The target is the HTH hxlR-type domain-containing protein from Actinomycetes.

Target sequence: MLQWQAEHVCSADQKSLTREILTRLGDKWTMLVVSTLAAGPQRFGSLLAQINGLSHRMLTVTLRALERDGLVSRTAYAEVPPRVEYELTPLGGTLIEIVGTVIDWVDGHQGEVRENRAAFDA

Starting binder sequence: SEEAEEELREYLKELKEIIRILKEDKNASARTINRGFILLFLSLMFYIERVAAGKVDEATRELWNKIKELNRLAREALRRHKAREAAAAQ

Here is the predicted structure of the unmutated complex.
């Protein structure tokens, strides 16, 4: 039964991408950048100023990775000098909701889990 | 450690302040909302590490209570902000 279910759930490539996505969700700099973009677009300098301990190099790497995955979009406005802004895509915005949903689930169900454990251990 | 307990007190202080602001101002600025989400994520990470270290005491429970309250308030504030931005664009 377990072998059958493993064969129908995902391929090796999907499992590797799944691990990469889950690792990104636990990455401090990734989630701080995502959080800082929650309420709208921001320039690079603004992001850098709001995240203590974040270097220019690390923000560059983080934004590039987020852009590659389609979680952040980069827009360069034709001005002199050019203005560049970063914004969460709709997909990127779902990360804010995922974190909130996990917190909601724990808050809403930990009492039931505790009661179930007590009944099991009795 | 003494440093960890001081950090816990600072998180509780910051959480209480942002919660107060979001309760009092239904039209919180983008800056305030962003700060709320940054603090939410940082305090959640700190809480997880604290529980993993076995420190489940009254202060840790208070931290969780503030995290869940901020979670609700920040997400509602974001919804209102987006609604205001959409209306302003009309």
């Amino acid at each position: 039964m377990l072998q059958w279910q493993a064969e129908h759930v995902c391929s090796a490539d999907q499992k590797s991408l799944t691990r990469e996505i889950l690792t990104r969700l636990g990455d401090k700099w990734t989630m701080l950048v995502v959080s800082t973009l929650a309420a709208g677009p921001q320039r690079f300098g603004s992001l850098l100023a709001q995240i203590n301990g974040l270097s220019h190099r690390m923000l560059t790497v983080t934004l590039r990775a987020l852009e590659r995955d389609g979680l952040v979009s980069r827009t360069a406005y034709a001005e002199v000098p050019p203005r560049v802004e970063y914004e969460l895509t709709p997909l990127g915005g779902t990360l804010i909701e995922i974190v909130g949903t996990v917190i909601d689930w724990v808050d809403g169900h930990q009492g039931e889990v505790r009661e179930n454990r007590a009944a099991f251990d009795a | 450690s003494e440093e960890a307990e001081e950090e816990l007190r600072e998180y509780l202080k910051e959480l209480k302040e942002i919660i107060r602001i979001l309760k009092e101002d239904k039209n919180a600025s983008a800056r305030t909302i962003n700060r709320g989400f940054i603090l939410l994520f940082l305090s959640l990470m700190f809480y997880i590490e604290r529980v993993a270290a076995g420190k489940v005491d009254e202060a840790t429970r208070e931290l969780w209570n503030k995290i869940k309250e901020l979670n609700r308030l920040a997400r509602e504030a974001l919804r209102r902000h987006k609604a205001r931005e959409a209306a302003a664009a009309q």

Every structure and every binding effect reported here came out of computation; none was measured at the bench.

The first design combined the mutations Phe37Trp + Leu78Gly in the binder. Predicted affinity was far lower than that of the starting design, which therefore remained the running best. Phe37, on the binder's second helix, had lain against Ser35, Ala38 and Ile96 of the target, while Leu78, on the third helix, had covered Ala38 and Ala39. The model did not settle on a reliable placement for the variant, so the new contacts cannot be read. A likely contributor is that glycine has no side chain with which to replace leucine's cover over the two alanines, but the larger tryptophan arrived at the same time and the two effects cannot be separated.

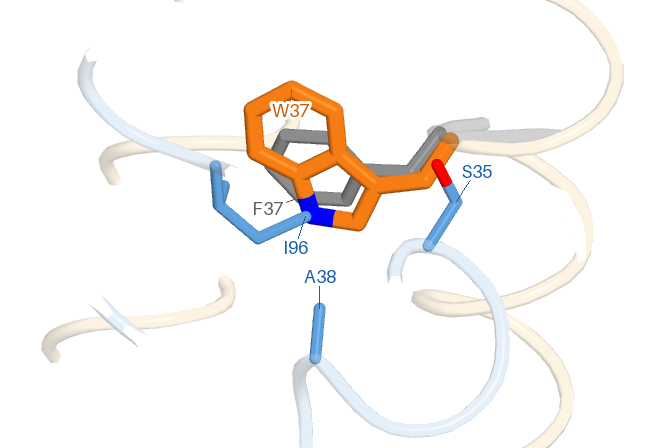
Close-up of Phe37Trp, with the old side chain in gray, the new one in orange and target residues Ser35, Ala38 and Ile96 in blue. Only one of the repeated predictions is pictured each time, with dashes for its possible hydrogen bonds; the text counts only contacts that most of the models share.

The next design carried Leu40Lys + Leu42Phe, both on helix 2. It was predicted to bind worse than the running best, and neither mutation was kept. Leu40 had rested on target Ile103, and the lysine still reached that residue. Leu42 had touched target Leu32; the phenylalanine kept this contact and added one to Lys28. Nearby, binder Ala30 gained a contact with Ala39, and Asn34 a side-chain hydrogen bond to the backbone of Ala38. The interface thus lost little on paper. One plausible reason for the loss is that a charged lysine is a poorer partner than leucine for the greasy side chain of Ile103.

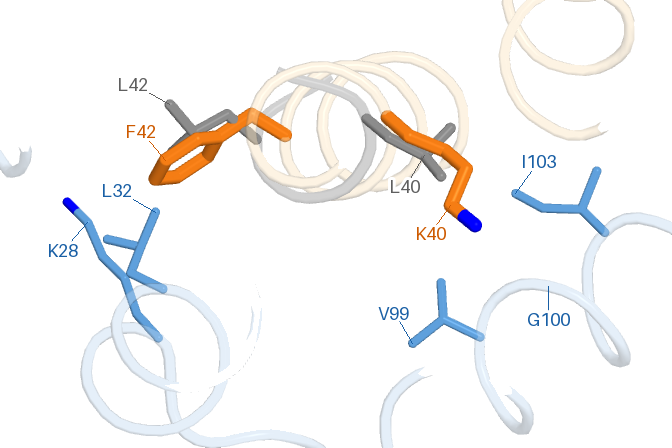
Close-up of Leu40Lys and Leu42Phe, drawn with target residues Lys28, Leu32 and Ile103 among others.

Ala30Leu + Trp64Phe came next, one mutation on each of the binder's two contacting helices. Computed binding went down sharply, and the running best stood. Ala30 had sat at the margin of the interface, just within reach of target Ala39. Trp64, on helix 3, had been far more involved, lying across Ile103, Val106 and Asp107. No dependable pose emerged for the variant, so its contacts are unknown. Phenylalanine is smaller than tryptophan and probably covers less of that three-residue patch, though the bulkier residue at position 30 may have done harm as well.

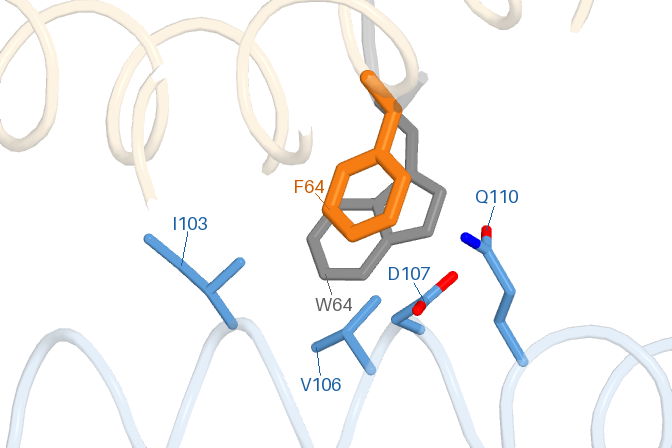
Close-up of Trp64Phe, with target residues Ile103, Val106, Asp107 and Gln110.

Asn34Thr + Phe41Met followed, both on helix 2. This design was predicted to bind better than the running best and replaced it, so both mutations were carried forward. Asn34 had made side-chain hydrogen bonds to the backbone of target Thr36 and Ala39 as well as touching Thr36; the threonine kept only the contact with Thr36. Phe41 had lain against Met31 and Leu32, and the methionine held both while also reaching Val99. Elsewhere, binder Ile38 gained Gln50, whereas His81 lost its contact and hydrogen bond at Ala39. The gain therefore came despite fewer hydrogen bonds. The flexible, nonpolar methionine may suit this hydrophobic group better than a rigid ring, but the pair was tested only together.

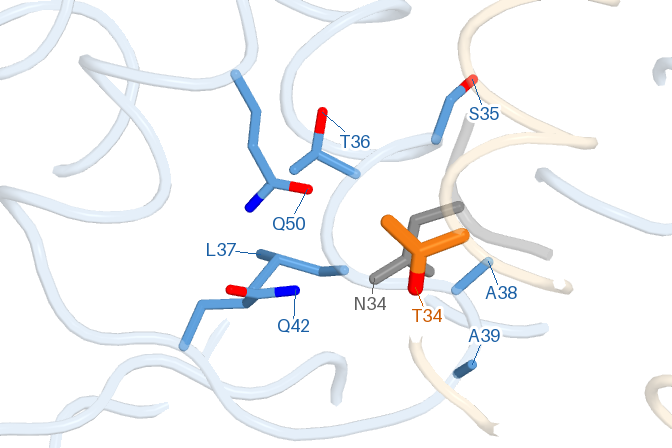
Close-up of Asn34Thr, with target residues Thr36, Ala38, Ala39 and Gln50 among those drawn.

With threonine and methionine now in place, the following design added Phe37Asn + Arg75Leu. A large loss in affinity was predicted, and the running best was unchanged. Asn37 kept Ser35 but gave up Ala38 and Ile96. At position 75, on helix 3, the arginine had formed salt bridges with target Glu97 and Asp104 and a side-chain hydrogen bond to the backbone of Gly100; the leucine merely grazed Ile96, Glu97 and Gly100. Binder Asn71 also lost its contact and hydrogen bond at Gly100, while Leu78 gained Ala38. The simplest inference is that leucine, having no charge, cannot answer the two acidic residues, with the shrunken contact at position 37 a possible second cause.

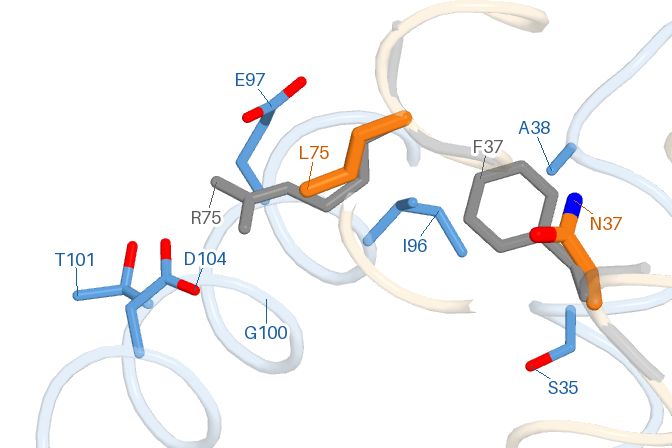
Close-up of Phe37Asn and Arg75Leu, with target residues Ser35, Ala38, Ile96, Glu97 and Asp104 among those drawn.

Leu44Lys + Ile67Glu placed a charge on each helix. The design was expected to bind far less tightly than the running best and was set aside. Leu44, on helix 2, had packed against target Ile103, and Ile67, on helix 3, had lain at the edge of that same residue. The variant gave no trustworthy pose, so where the new side chains would go is unknown. Charged groups are generally costly to bury beside an isoleucine, which could account for the loss, although the share owed to each mutation is not resolved.

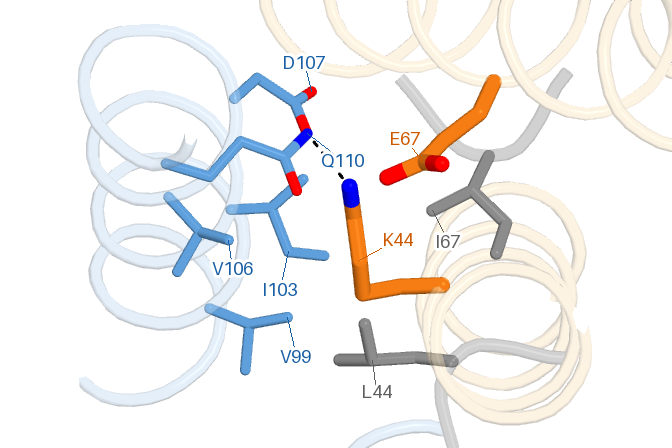
Close-up of Leu44Lys and Ile67Glu, with target residues Val99, Ile103, Val106, Asp107 and Gln110.

Another mutation at position 44 was then paired with one at 71: Leu44Phe + Asn71Lys. Predicted affinity was again far lower, and the running best was retained. Phe44 kept Ile103 and added Val102. Asn71, on helix 3, had hydrogen-bonded through its side chain to the backbone of Gly100 and to Asp104, besides touching Gly100 and Ile103. Lysine preserved the touching contacts and formed a salt bridge with Asp104, but the hydrogen bond to Gly100 was gone, as was the one from binder Arg75 to the same backbone. New hydrogen bonds joined Tyr47 to Gln110 and Trp64 to Asp107. The loss of both links to Gly100 may outweigh these additions; the larger ring at position 44 remains another candidate.

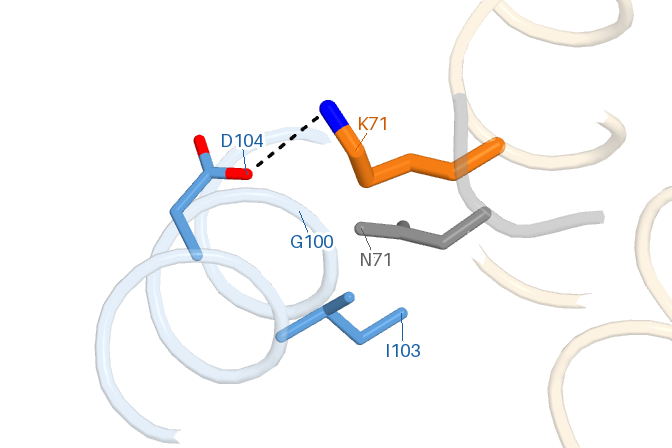
Close-up of Asn71Lys, with target residues Gly100, Ile103 and Asp104.

Ile33Ala + Leu78Ile altered two residues that meet the same target side chain. The predicted loss was large, and the running best kept its place. Ile33 from helix 2 and Leu78 from helix 3 had both packed on target Ala39. The altered binder had no well-defined predicted pose, leaving the replacement contacts unseen. Alanine is much smaller than isoleucine and probably leaves Ala39 less well covered. Isoleucine at position 78 is as greasy as leucine but differently branched, and whether that mattered cannot be told from this pair.

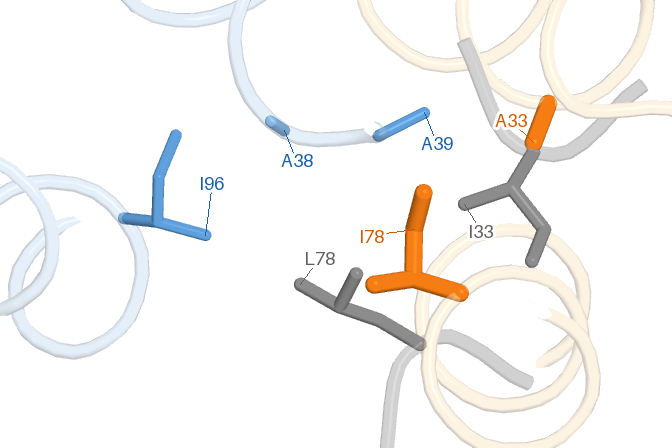
Close-up of Ile33Ala and Leu78Ile, with target residues Ala38, Ala39 and Ile96.

Ile38Val + Met41Arg modified helix 2 near its middle. The design was predicted to bind worse than the running best, so isoleucine and methionine stayed. Val38 still touched Thr36 and picked up Ser35, but lost Gln50. Arg41 remained against Met31 and Leu32 yet no longer reached Val99. Binder Ala30 gained Ala39, while Trp64 let go of Ile103. A charged arginine is probably less at home than methionine among these hydrophobic target residues, though the shorter valine could also have contributed.

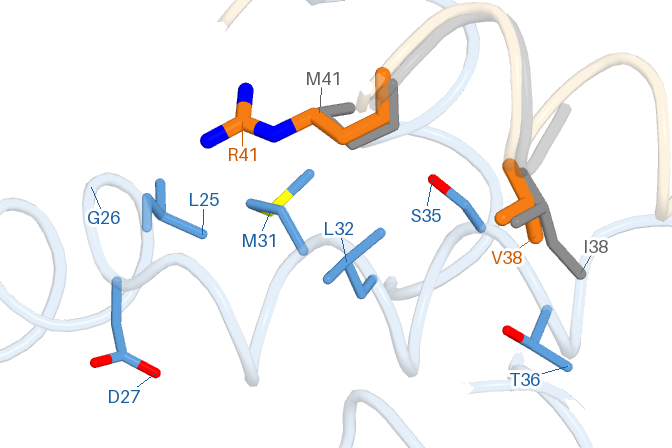
Close-up of Ile38Val and Met41Arg, with target residues Met31, Leu32, Ser35 and Thr36 among those drawn.

Phe37Trp returned, this time with Leu40Phe. Computed binding fell far below that of the running best, which was left as it was. Here a pose was available: Trp37 occupied the same neighborhood as phenylalanine, touching Ser35, Ala38 and Ile96, while Phe40 kept Ile103 and added Val99. Leu78 gained Ala38, and Asn71 lost its packing on Gly100. Counted as contacts, the interface looks nearly intact, so the list does not explain the size of the loss. Two enlarged side chains may have strained the fit between the helices and the target, but that is only a possibility.

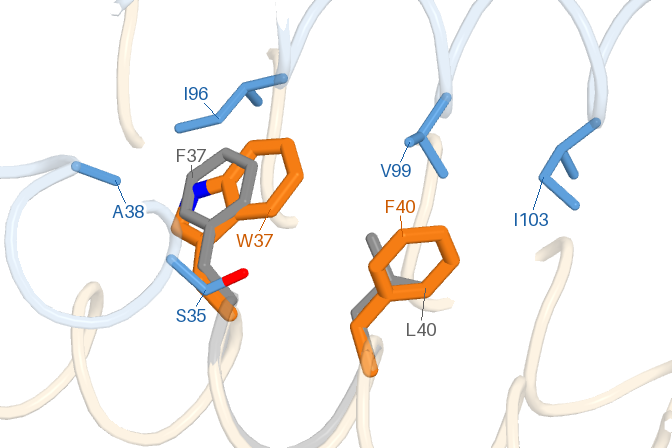
Close-up of Phe37Trp and Leu40Phe, with target residues Ser35, Ala38, Ile96, Val99 and Ile103.

Ile67Val + Asn71His changed two neighbors on helix 3. A large drop in affinity was predicted, and neither mutation was adopted. Ile67 had been a marginal contact of Ile103, and valine made no lasting contact at all. His71 still lay against Gly100 and Ile103 but formed neither of asparagine's hydrogen bonds, to the Gly100 backbone and to Asp104. Arg75 lost its own bond to Gly100, and on helix 2 Ile38 and Leu40 lost Gln50 and Ile103, respectively. The missing polar links at position 71 offer the more likely explanation, since position 67 had contributed little direct contact.

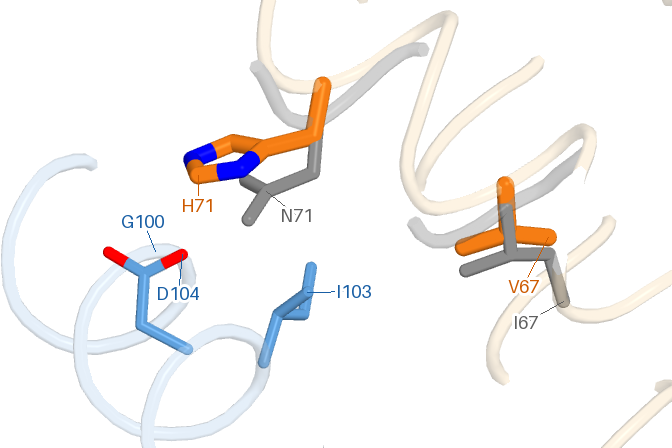
Close-up of Ile67Val and Asn71His, with target residues Gly100, Ile103 and Asp104.

Ile38Phe + Leu44Arg brought a bulky ring and a positive charge to helix 2. The design was predicted to bind much worse than the running best and went no further. Ile38 had packed against Thr36 and Gln50, and Leu44 against Ile103. The prediction for the variant was too uncertain to show what replaced these contacts. Arginine, like the lysine tried earlier at position 44, would put a charge beside Ile103, which is a reasonable suspect; phenylalanine may also be too large for its site.

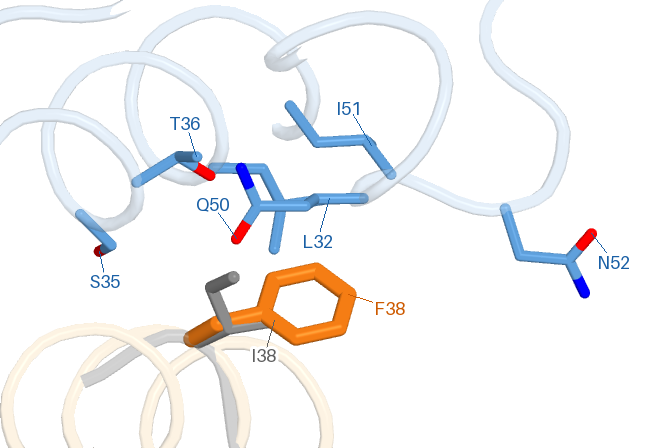
Close-up of Ile38Phe, the variant laid onto the earlier design's pose, with target residues Ser35, Thr36 and Gln50 among those drawn.

Phe37Tyr + Lys68Met was the next pairing. Predicted affinity was far lower, and the running best persisted. Tyr37 reproduced phenylalanine's contacts with Ser35, Ala38 and Ile96. On helix 3, Lys68 had both touched Asp107 and formed a salt bridge with it; the methionine kept only the touch. His81 gained a side-chain hydrogen bond to the backbone of Ala39, while Trp64 lost Asp107 and Asn71 lost its packing on Gly100. Removing the positive charge opposite Asp107 probably weakened the interface, but the tyrosine's added hydroxyl cannot be cleared of blame.

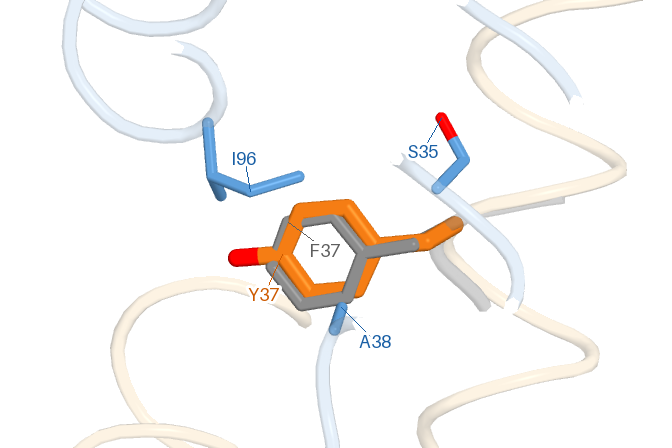
Close-up of Phe37Tyr, with target residues Ser35, Ala38 and Ile96.

Phe37Tyr was tried again, now with Arg79Gln. This design too was expected to have greatly reduced affinity, and phenylalanine and arginine were kept. Tyr37 once more matched the contacts of phenylalanine. Arg79, on helix 3, had only skirted target Glu97, and glutamine had no steady contact. His81 again gained its hydrogen bond to Ala39, and Asn71 again lost its packing on Gly100. These modest shifts do not explain so large a loss. With little at stake at position 79, suspicion falls on the tyrosine, whose polar hydroxyl may be unwelcome in a mostly nonpolar site.

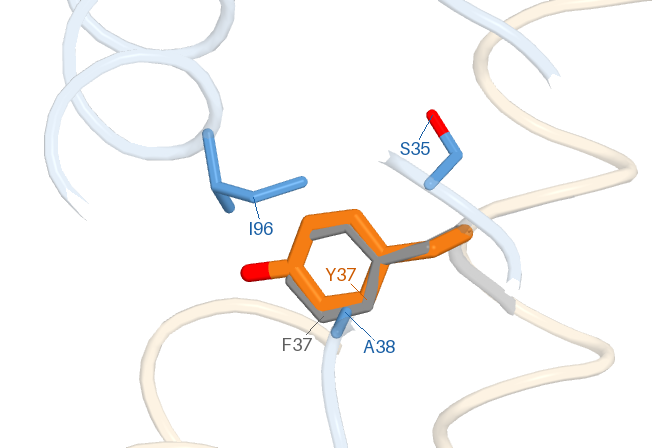
Close-up of the second Phe37Tyr variant, with target residues Ser35, Ala38 and Ile96.

Phe37Met + Arg75His followed. The predicted result was a plain loss, smaller than in the two tyrosine designs, and the running best held. Met37 retained Ser35, Ala38 and Ile96. His75, however, gave up the salt bridges to Glu97 and Asp104 and the link to Gly100, making instead a side-chain hydrogen bond to the backbone of Ile96. Trp64 gained a hydrogen bond to Asp107, Leu78 gained Ala38, and His81 gained its bond to Ala39, while Ile38 lost Gln50. The loss of arginine's salt bridges is the clearest deficit, and the gains elsewhere apparently did not make up for it.

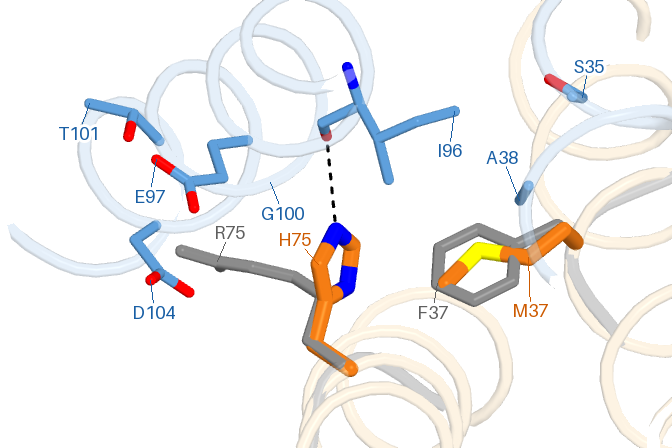
Close-up of Phe37Met and Arg75His, with target residues Ser35, Ile96, Glu97, Gly100 and Asp104 among those drawn.

Leu42Ala + Met45Gln altered the side of helix 2 that faces target Lys28 and Leu32. Predicted affinity was higher than that of the running best, and this design took over with both mutations. Ala42 only brushed Leu32, where leucine had packed fully. Gln45 kept methionine's contact with Lys28 and added a side-chain hydrogen bond to that residue's backbone. Leu40 lost its contact with Ile103. The new hydrogen bond, which methionine could not have made, may account for part of the gain; whether the smaller residue at position 42 also helped is not separable here.

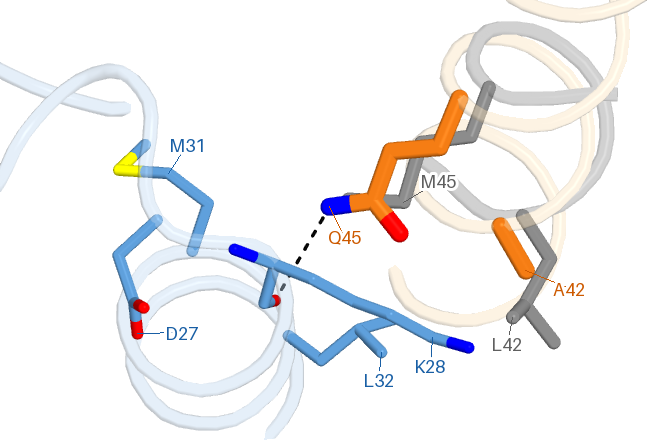
Close-up of Leu42Ala and Met45Gln, with target residues Asp27, Lys28, Met31 and Leu32.

Against this updated running best, Thr34Tyr + Ala42Tyr introduced two large aromatic residues on helix 2. Computed binding went down by a wide margin, so threonine and alanine were retained. Thr34 had packed on Thr36, and Ala42 had lightly met Leu32. The variant could not be placed with confidence, and its contacts remain unknown. Both sites had just worked with small side chains, so crowding by the tyrosines is the natural inference, without any indication of which one mattered more.

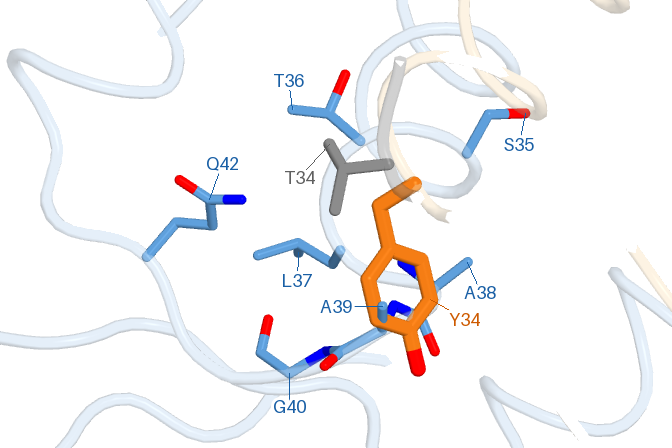
Close-up of Thr34Tyr, the variant laid onto the earlier design's pose, with target residues Thr36, Ala38, Ala39 and Gln42 among those drawn.

Arg75Ile + Lys82Met replaced two basic residues on helix 3. The design was predicted to bind worse, and both basic residues stayed in the running best. Ile75 lost arginine's salt bridges and its contacts with Gly100, retaining only a slight touch on Glu97. Met82 packed on Ala39, where lysine had barely met Ala38. Trp64 gained a hydrogen bond to Asp107, and Arg79 formed a salt bridge with Glu97, perhaps a partial substitute. Even so, an uncharged isoleucine cannot pair with Glu97 and Asp104 as arginine did, which probably underlies the loss.

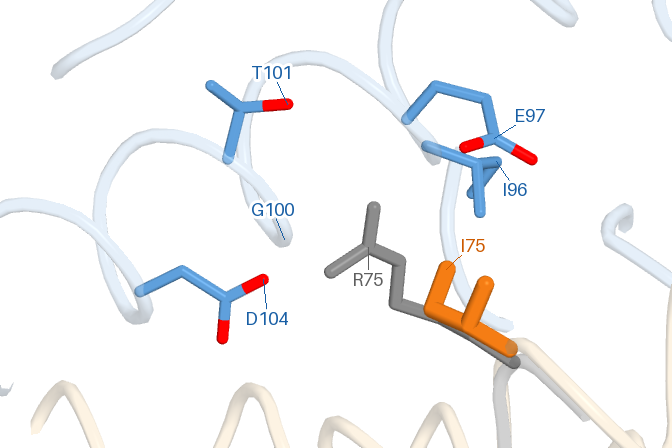
Close-up of Arg75Ile, with target residues Ile96, Glu97, Gly100, Thr101 and Asp104.

Ala30Met + Asn71Trp enlarged one residue on each helix. A large predicted loss followed, and neither mutation was accepted. Met30 packed on Ala39 and Gly40, more than alanine had managed. Trp71 touched Gly100 and Ile103 and kept a hydrogen bond to Asp104, but lost the one to the Gly100 backbone; Arg75 lost both its packing and its hydrogen bond there. Tryptophan's bulk may have disturbed the polar arrangement around Gly100, although the enlarged residue 30 could have contributed.

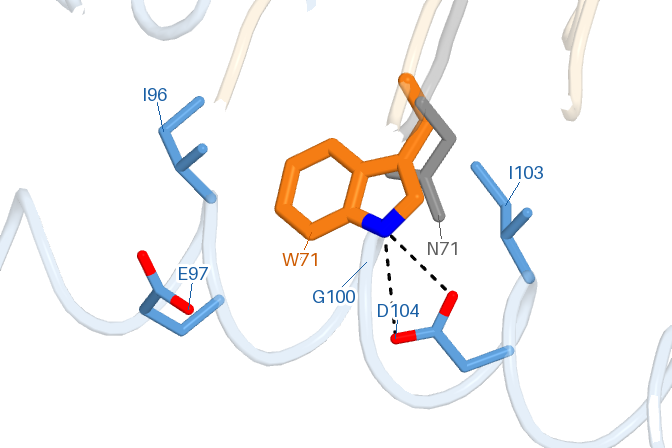
Close-up of Asn71Trp, with target residues Ile96, Glu97, Gly100, Ile103 and Asp104.

The best design overall was therefore the one carrying Asn34Thr + Phe41Met + Leu42Ala + Met45Gln, with a predicted affinity far higher than that of the starting binder and a confidently modelled interface.

Final binder sequence: SEEAEEELREYLKELKEIIRILKEDKNASARTITRGFILLMASLQFYIERVAAGKVDEATRELWNKIKELNRLAREALRRHKAREAAAAQ

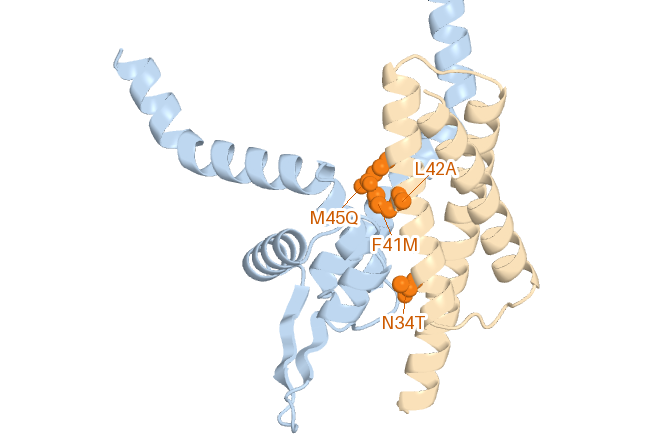
The whole final complex, with the target in pale blue, the binder in pale orange and the side chains that differ from the start shown as orange spheres.

Taken together, the predictions favor a binder that meets this target with two helices of different character. Helix 2 supplies mostly nonpolar contacts. Position 37 appears to want phenylalanine: tryptophan, tyrosine, methionine and asparagine all appeared in weaker designs, even when the contacts survived, though always beside another mutation. Position 44 favors leucine against Ile103, with lysine, arginine and phenylalanine all faring badly in pairs. Isoleucine is favored at 33 and 38, and methionine at 41, where arginine accompanied a loss. Small residues look preferable at 34 and 42, and glutamine at 45 can hydrogen-bond to the backbone of Lys28.

Helix 3 supplies the charge and polarity. Arginine at 75 faces Glu97 and Asp104, and leucine, histidine and isoleucine there all coincided with predicted losses. Asparagine at 71 links Gly100 and Asp104; lysine, histidine and tryptophan each lost the Gly100 bond. Lysine at 68 suits Asp107, tryptophan at 64 covers the patch around Ile103, and leucine at 78 shields Ala39. What the predictions advise against is charge beside Ile103, bulky side chains at positions 34 and 42, and the loss of basic groups opposite the target's acids. Because every design changed two residues at once, these remain preferences for each position, not proven effects of single mutations.